Side-chain changes in a minibinder against a heavy metal-responsive regulator

The target is a heavy metal-responsive transcriptional regulator from Cyanophyceae, and the chain used here may be a single domain of it. The site spans helices and adjoining loops, where several tyrosines lie among arginines, small polar residues and aliphatic side chains.

Target sequence: MLLVGEVCKQLNINSQTIYYYERIGLIPSLQRNQSGYRIFDSEDIKILKFILKVKSLGLTLEEIKQLLELKQGRSLTCQAVYNHLKQKIDTINKKINQLESIKQELIPLLQECQTKIDTTNPNHQCEVL

The starting design, a helical minibinder of 94 residues: GSAEYKRLMNEPFDELMAKAMEGLEVSPELIRRLARGFVAGQRRAARLRRNPRSEADRMELFDLEEALDIMESAAQKQGVDLEAAARRVAHELQ

Computed backbone of the complex, before any changes:
């Protein structure tokens, strides 16, 4: 059984994150000791570690809720995890391609601007954009 | 009633936490809402301290003091001095 302060130190998170996760139902209502302080049992810590792991992989809180529902219903199979991770990787690849495309459009504009710096009056307004 | 101060605190707190997790800036409007909720909570806490009659009242005060500390800490991480903001809006909650 750990207090919130001990959990925050071990997992390198702040107490407002734990408070928020409890408020929105991402973790269950925590047990309290006789003094009224929240305490974590081993199952609470496992749930929190799972949340932090998948959050670090770029999943949204809504996506994390969906995975937790599957886990609680014992439907979080390797196939289900594979499908979620594959979809996330595909989304990331689309963003990488979009950023690469933007970069390729910027390069010729940068080169045009550089040429005008070298050959024009520095007081002229730039018309490259 | 006694549930209104919780709504005034929780709604802007939830928005603050969502924006912080996305790396978004805190708007002046959100700061004002945080401050109003903070003042409402402080006033409820003061009332509970003066007359703590039941175990439920003691538990309410304990939770409320924690929530106020949590709100202030969350605001501070976003560069907001919540005590100062609360003083500016305190008269609005007469």
């Amino acid at each position: 059984m750990l207090l919130v302060g001990e959990v925050c130190k071990q997992l390198n998170i702040n107490s407002q994150t734990i408070y928020y996760y409890e408020r929105i139902g991402l973790i269950p209502s925590l047990q309290r000791n006789q003094s009224g302080y929240r305490i974590f049992d081993s199952e609470d810590i496992k749930i929190l570690k799972f949340i932090l792991k998948v959050k670090s992989l770029g999943l949204t809180l809504e996506e994390i809720k969906q995975l937790l529902e599957l886990k609680q219903g014992r439907s979080l199979t390797c196939q289900a995890v594979y499908n979620h991770l594959k979809q996330k990787i595909d989304t990331i690849n689309k963003k990488i391609n979009q950023l690469e495309s933007i970069k390729q459009e910027l390069i010729p504009l940068l080169q045009e601007c550089q040429t005008k710096i070298d050959t024009t009056n520095p007081n002229h307004q730039c018309e490259v954009l | 009633g006694s549930a209104e101060y919780k709504r005034l605190m929780n709604e802007p707190f939830d928005e603050l936490m969502a924006k912080a997790m996305e790396g978004l800036e805190v708007s002046p409007e959100l700061i004002r809402r945080l401050a109003r909720g903070f003042v409402a909570g402080q006033r409820r806490a003061a009332r509970l301290r003066r007359n703590p009659r039941s175990e439920a009242d003691r538990m309410e005060l304990f939770d409320l003091e924690e929530a106020l500390d949590i709100m202030e800490s969350a605001a501070q991480k976003q560069g907001v001095d919540l005590e100062a903001a609360a003083r500016r809006v305190a008269h609005e909650l007469q």

Binder helix 1 lays N10, F13, D14, M17 and M21 along the target helix bearing Q16, Y19, Y20, Y21 and R23. Binder helix 3 runs from the target loop carrying R32 to R38, past target Y19, toward target N14. All structures and binding effects here are computed, with a model rating each interface, and none is measured. Each candidate is made from the best design so far, the parent, and compared with it.

The first candidate is M59->R, in binder helix 3, where the methionine rests against target R32. It scores above the starting design and becomes the parent. The arginine has no steady partner on the target, so the contacts do not explain the gain.

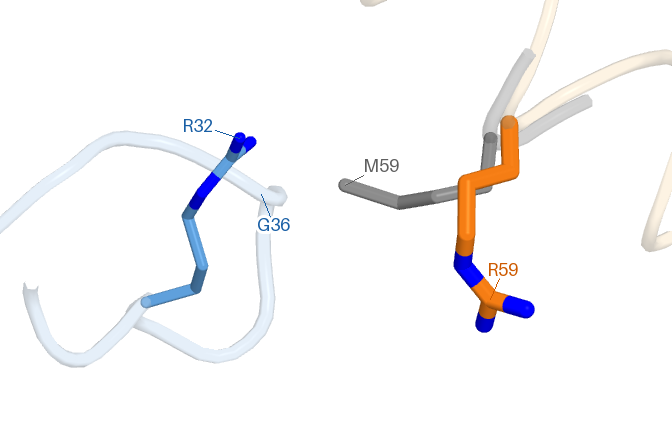
Binder M59->R with target R32 and G36; in the close-ups the old side chain is gray, the new one orange and the target's residues blue. Each close-up shows one of several predicted models, with close polar atoms joined by dashes; a bond that most other predictions lack is treated as absent in the text.

D14->P replaces a helix 1 aspartate that lies against target Y20 and forms a salt bridge with target R23. Predicted binding is far weaker, and the aspartate stays. The model cannot place this binder with confidence. Proline removes both the charge and a backbone hydrogen-bond donor, so a lost salt bridge and a distorted helix are both plausible causes.

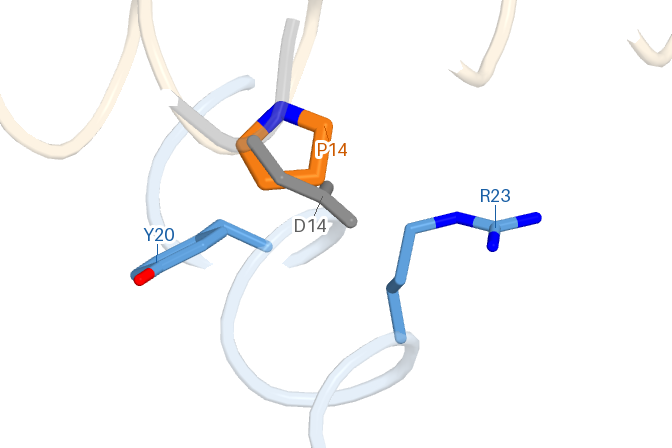
Binder D14->P with target Y20 and R23.

F13->Q + K77->R alters both contact helices. Binder F13 sits against target Y19, Y20 and R23, while K77 only grazes target N14 and Q16 in this parent. The candidate scores far below the parent and is dropped. No reliable pose emerges. A polar amide would be a poor substitute for a ring among tyrosines, although this pair alone cannot assign the blame.

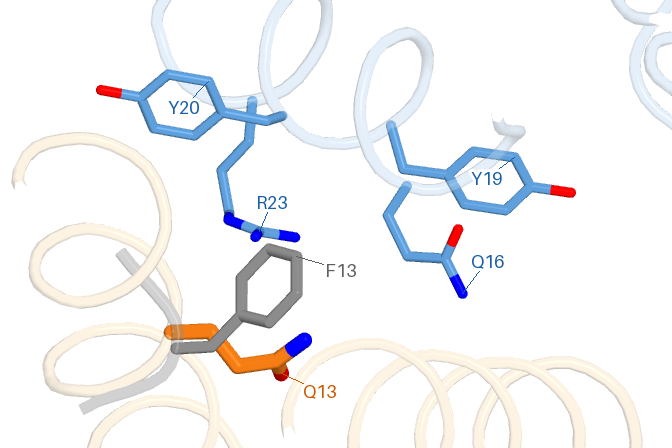
Binder F13->Q with target Q16, Y19, Y20 and R23.

F13->L + A67->G changes the same phenylalanine together with a helix 3 alanine that brushes target Y19. This binder is predicted to bind much more weakly, and neither change is kept. Its position on the target is uncertain. Leucine is hydrophobic but lacks the flat aromatic face, and glycine tends to loosen a helix, so either could contribute.

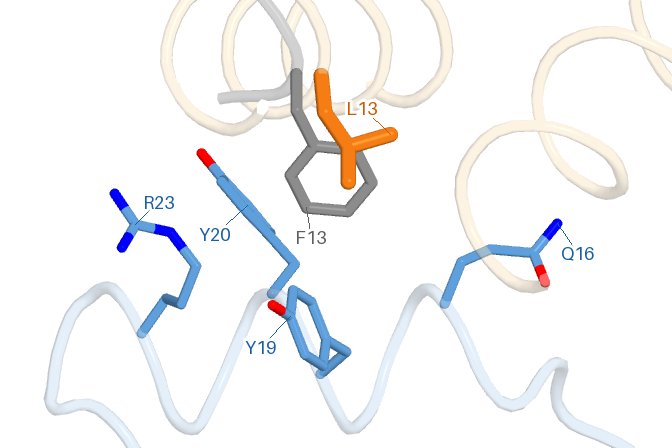
Binder F13->L with target Q16, Y19, Y20 and R23.

F13->Y adds just a hydroxyl to the ring that meets target Y19, Y20 and R23. The change is predicted to impair binding, and the parent stands. The binder adopts a different pose, in which its Y13 makes no lasting contact with the target. The original niche probably has no room or hydrogen-bond partner for the hydroxyl, which suggests that being aromatic is not enough here.

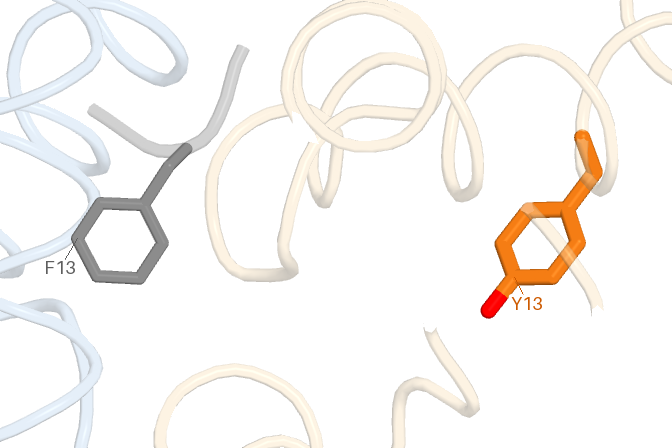
Binder F13->Y, with the parent laid onto the candidate's pose and no target residue close enough to draw.

K77->R now comes alone, at the helix 3 lysine that skims target N14 and Q16. Predicted binding is about the same, so the parent is retained. The arginine settles against target N14, and binder S73 picks up target Q16, to no evident advantage. Since this change is tolerated, F13->Q is the likely cause of the large loss when the two come together.

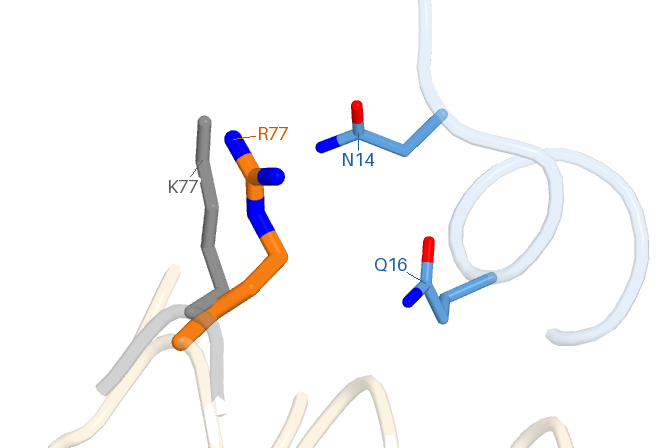
Binder K77->R with target N14 and Q16.

N10->P + F13->L changes successive turns of helix 1, where N10 leans on target R23 and F13 on target Y19, Y20 and R23. The pair scores far below the parent and is discarded. There is no dependable pose to inspect. Proline may disturb the helix, but both candidates containing F13->L fare badly, consistent with a need for phenylalanine even though the leucine is not tested alone.

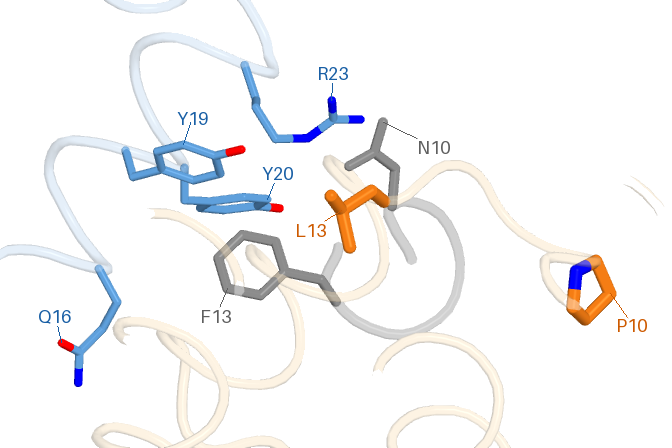
Binder N10->P + F13->L, laid onto the parent's pose, with target Q16, Y19, Y20 and R23.

I70->M + K77->Q lies within helix 3. The isoleucine covers target S15, Q16 and Y19, and the lysine has only its glancing contact with target N14 and Q16. The candidate is predicted to bind more tightly, and both changes join R59 in the new parent. M70 keeps the isoleucine's partners, while Q77 forms a hydrogen bond to target Q16. Elsewhere binder M21 reaches target K55 and L61, binder E66 meets target Y19, and binder A74 eases off target Q16. A flexible, unbranched methionine and a well-placed amide may let the binder seat itself better, though their contributions cannot be separated.

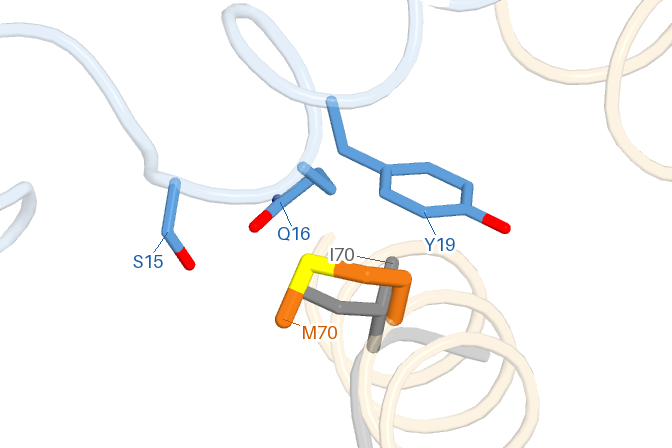
Binder I70->M with target S15, Q16 and Y19.

S73->T + A74->Y enlarges two helix 3 residues facing target Q16, which the serine rests on and the alanine scarcely reaches. Predicted binding is much weaker, and the small residues stay. Both new side chains contact target Q16, and the tyrosine also hydrogen-bonds to its backbone. Helix 1 is affected too: binder M17 gains target Y19 and R23, but binder N10 loses target R23, and binder F13 and D14 lose target Y20. The added bulk seems to shift the binder, gaining a local hydrogen bond at the expense of more valuable packing.

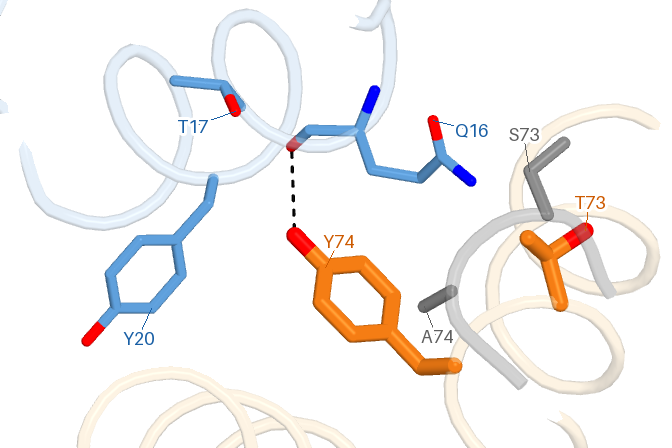
Binder S73->T + A74->Y with target Q16, T17 and Y20.

K6->L + L8->M involves two residues early in helix 1, neither in steady contact with the target. The candidate scores about level with the parent and is not carried forward. The replacements do not engage the target either, which probably explains why they matter so little.

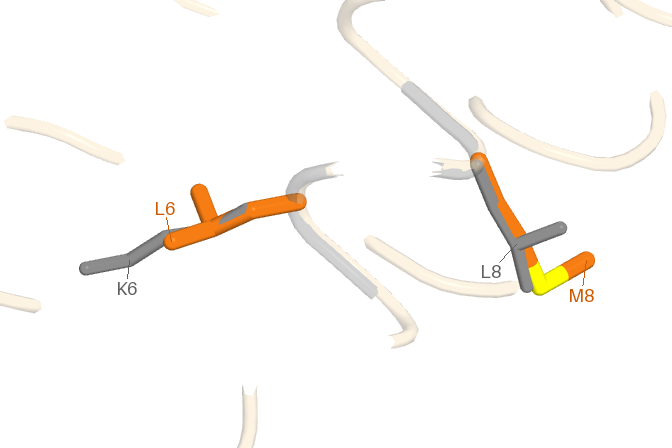
Binder K6->L + L8->M, with no target residue close enough to draw.

E83->R reverses a charge in helix 4, at a glutamate with no regular target partner. Predicted binding is essentially unchanged, and the parent remains. The arginine also stays out of the interface, apparently too far away for its charge to count.

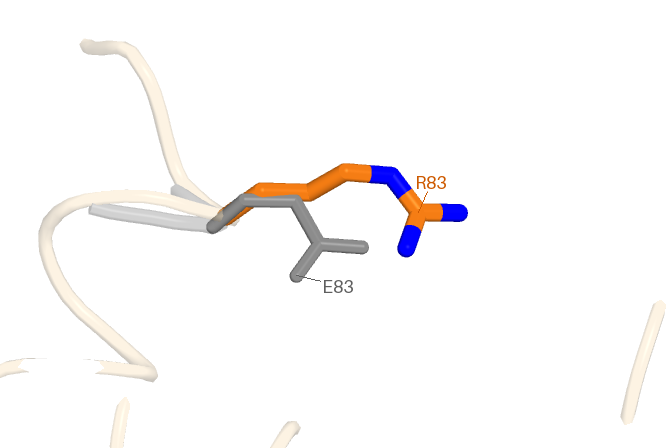
Binder E83->R, with no target residue near enough to show.

M21->F puts a ring in place of the helix 1 methionine that touches target Y20, Y21, K55 and L61. It scores about the same as the parent and is not adopted. The phenylalanine keeps target Y21, K55 and L61, gives up Y20, and adds T60 and I64. This largely hydrophobic patch appears to accept either side chain, with the new packing perhaps only offsetting the old.

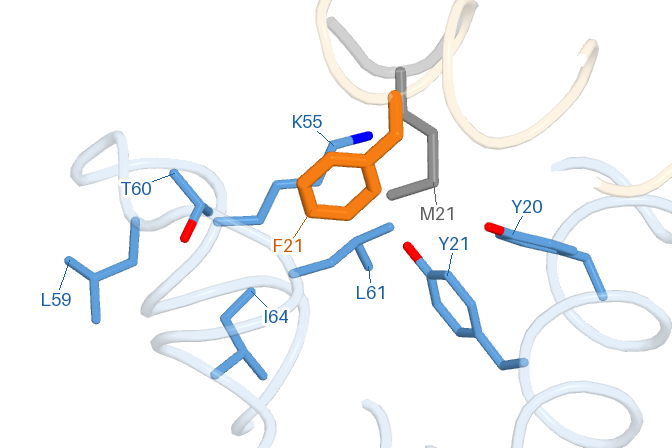
Binder M21->F with target Y20, Y21, K55, T60, L61 and I64.

M21->F + E83->R combines the change at that hydrophobic patch with the one at the helix 4 glutamate outside the interface. Again predicted binding holds level, leaving the parent in place. Binder F21 finds the same partners as it does alone, while binder Q77 loses its hydrogen bond to target Q16. That bond may therefore not be decisive by itself.

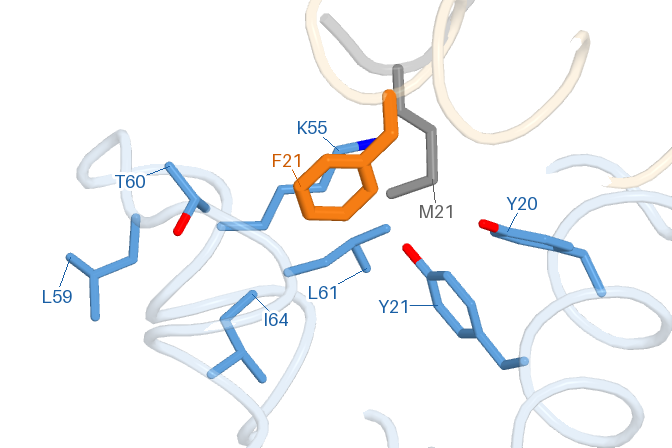
Binder M21->F, from the pair with E83->R, beside target Y20, Y21, K55, T60, L61 and I64.

E66->D + A74->L returns to helix 3. The glutamate lies against target Y19 and forms a salt bridge with target R38, and the alanine just brushes target Q16. The pair is predicted to impair binding severely and is dropped. The model finds no convincing placement. Aspartate keeps the charge but may be too short to reach the arginine, while leucine could crowd target Q16. This is the second large loss involving a bigger residue at binder position 74, each time with another change alongside.

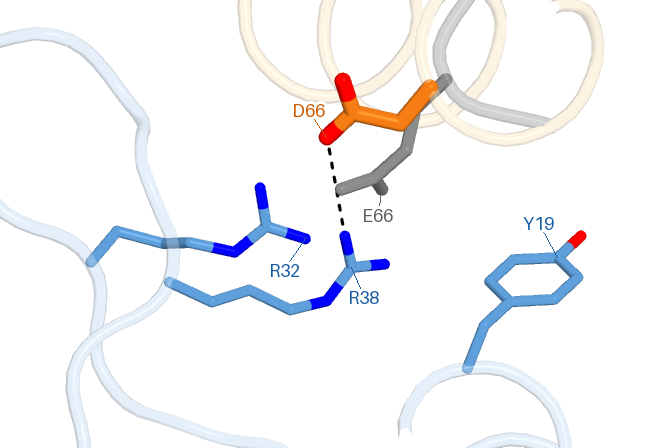
Binder E66->D with target Y19, R32 and R38.

M21->F + E25->P changes the methionine lying on target Y20, Y21, K55 and L61, along with a binder loop glutamate that has no steady target contact. Predicted binding is stronger, and this candidate becomes the parent. F21 again meets target Y21, K55, T60, L61 and I64, while P25 stays free of the target. Binder S73 gains a backbone hydrogen bond with target Q16, and binder R59 comes close to target R32, a pairing of like charges that is unlikely to help. Because M21->F alone is neutral, the gain points to the proline, by itself or together with the ring. It may stiffen the loop after helix 1 and so help position the contact helices.

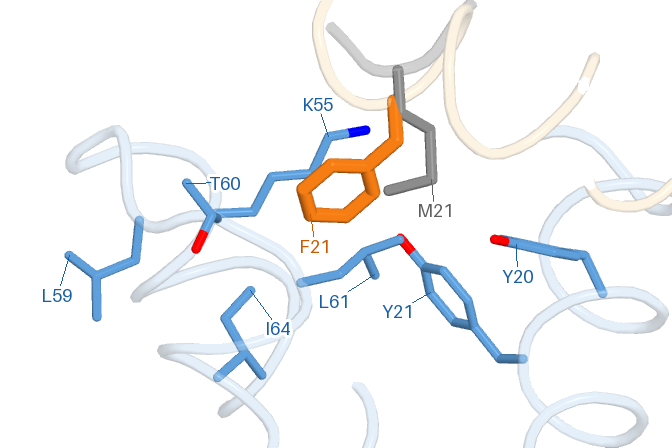
Binder M21->F, from the pair with E25->P, beside target Y20, Y21, K55, T60, L61 and I64.

M17->W + R59->K replaces the helix 1 methionine nestled against target Q16 and Y20, and the arginine near target R32. The candidate scores far below the parent and is set aside. Its pose is unreliable. Lysine preserves the charge, so the bulky indole in a close-fitting part of the interface is the more natural suspect, though it is not isolated.

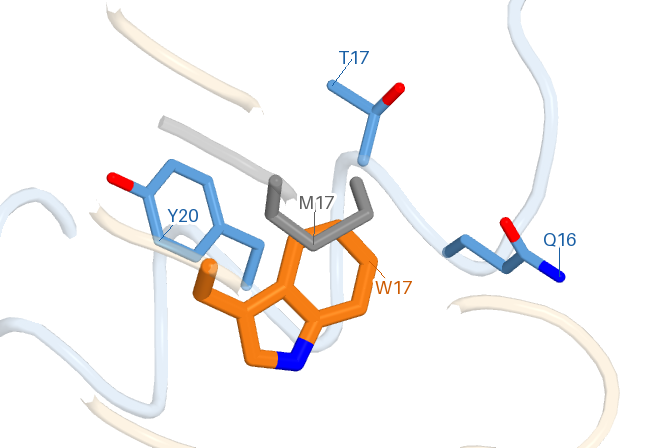
Binder M17->W with target Q16, T17 and Y20.

M17->L + G37->A changes that same neighbour of target Q16 and Y20, plus a helix 2 glycine with no stable target contact. It is predicted to bind far more weakly, and the parent is unchanged. The model does not settle on a trustworthy complex. Branched leucine may fit poorly where methionine can bend, or the added methyl at binder position 37 may disturb the binder's own packing.

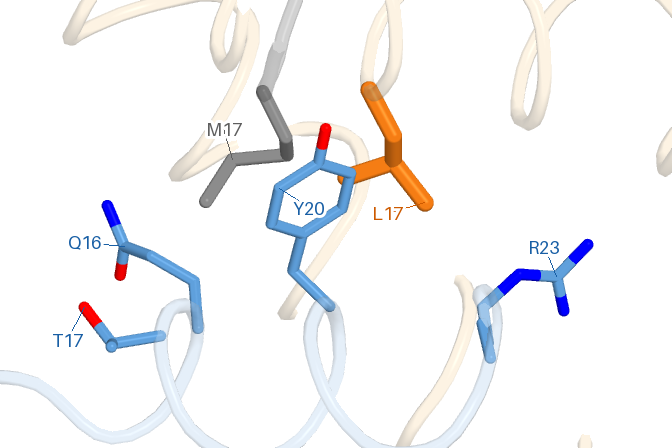
Binder M17->L with target Q16, T17, Y20 and R23.

M17->L + M70->G swaps out both methionines flanking target Q16, of which M17 also touches target Y20 and M70 target S15 and Y19. Predicted binding is far weaker, so both methionines stay. No contacts can be read with confidence. Glycine removes a whole packing side chain and may destabilize helix 3, on top of any cost from the leucine.

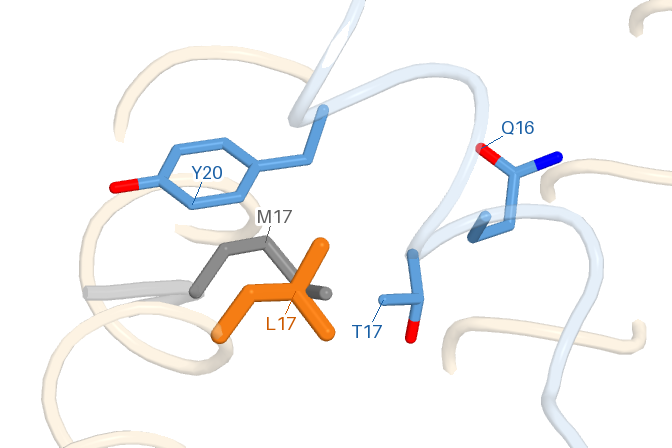
Binder M17->L, from the pair with M70->G, beside target Q16, T17 and Y20.

M17->F + F62->N changes the methionine against target Q16 and Y20 and the helix 3 phenylalanine resting on target G36 and Y37. The pair scores far below the parent and is not kept. The binder's placement is again uncertain. A rigid ring may not fit at binder position 17, and asparagine would offer the target loop much less nonpolar surface, so either or both may be responsible.

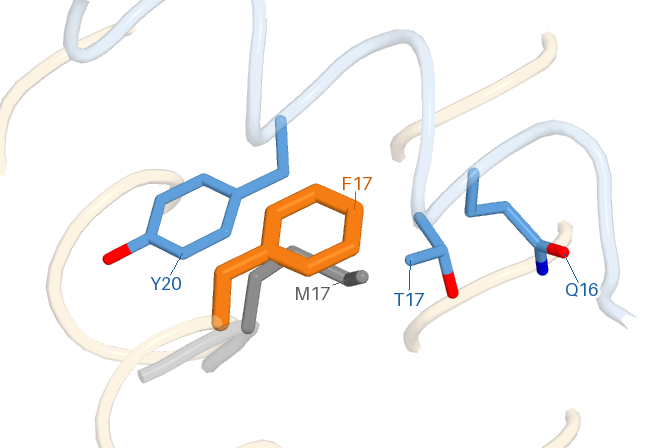
Binder M17->F with target Q16, T17 and Y20.

The best design overall carries M21->F + E25->P + M59->R + I70->M + K77->Q. It scores far above the starting design, and its interface is predicted with confidence.

Final sequence: GSAEYKRLMNEPFDELMAKAFEGLPVSPELIRRLARGFVAGQRRAARLRRNPRSEADRRELFDLEEALDMMESAAQQQGVDLEAAARRVAHELQ

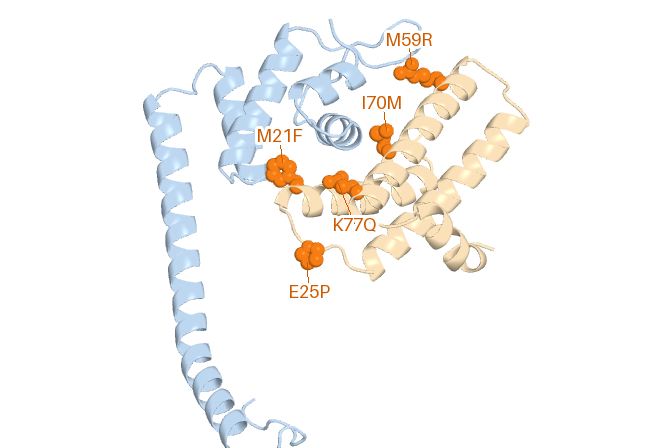
The whole final complex, with the target pale blue, the binder pale orange and the side chains that differ from the start as orange spheres.

The predictions favor a binder that fits two helices closely around target Q16, Y19, Y20 and R23. On binder helix 1, the clearest preference is phenylalanine at 13, where even tyrosine scores lower. Beside it, aspartate at 14 pairs with target R23, asparagine at 10 leans on the same arginine, and a flexible methionine at 17 meets target Q16 and Y20. Every candidate replacing that methionine scores far lower, although each carries a second change. Binder position 21 takes a large hydrophobic residue, methionine or phenylalanine, against the patch around target Y21 and L61, and the best design pairs phenylalanine with proline at loop position 25.

On binder helix 3, the favored arrangement has phenylalanine at 62 against target G36 and Y37, glutamate at 66 reaching target R38, and methionine at 70 across target S15, Q16 and Y19. Small residues at 73 and 74 and glutamine at 77 face target Q16. These preferences rest mostly on paired changes, whereas arginine at binder position 59 is favored on its own, for no visible reason. The predictions argue against proline in the contact stretch of helix 1, glycine in helix 3, extra bulk near target Q16, and shortening or removing the acids that meet the target's arginines. The changes tried at binder positions 6, 8 and 83 make little difference, and an added contact does not by itself mean stronger predicted binding.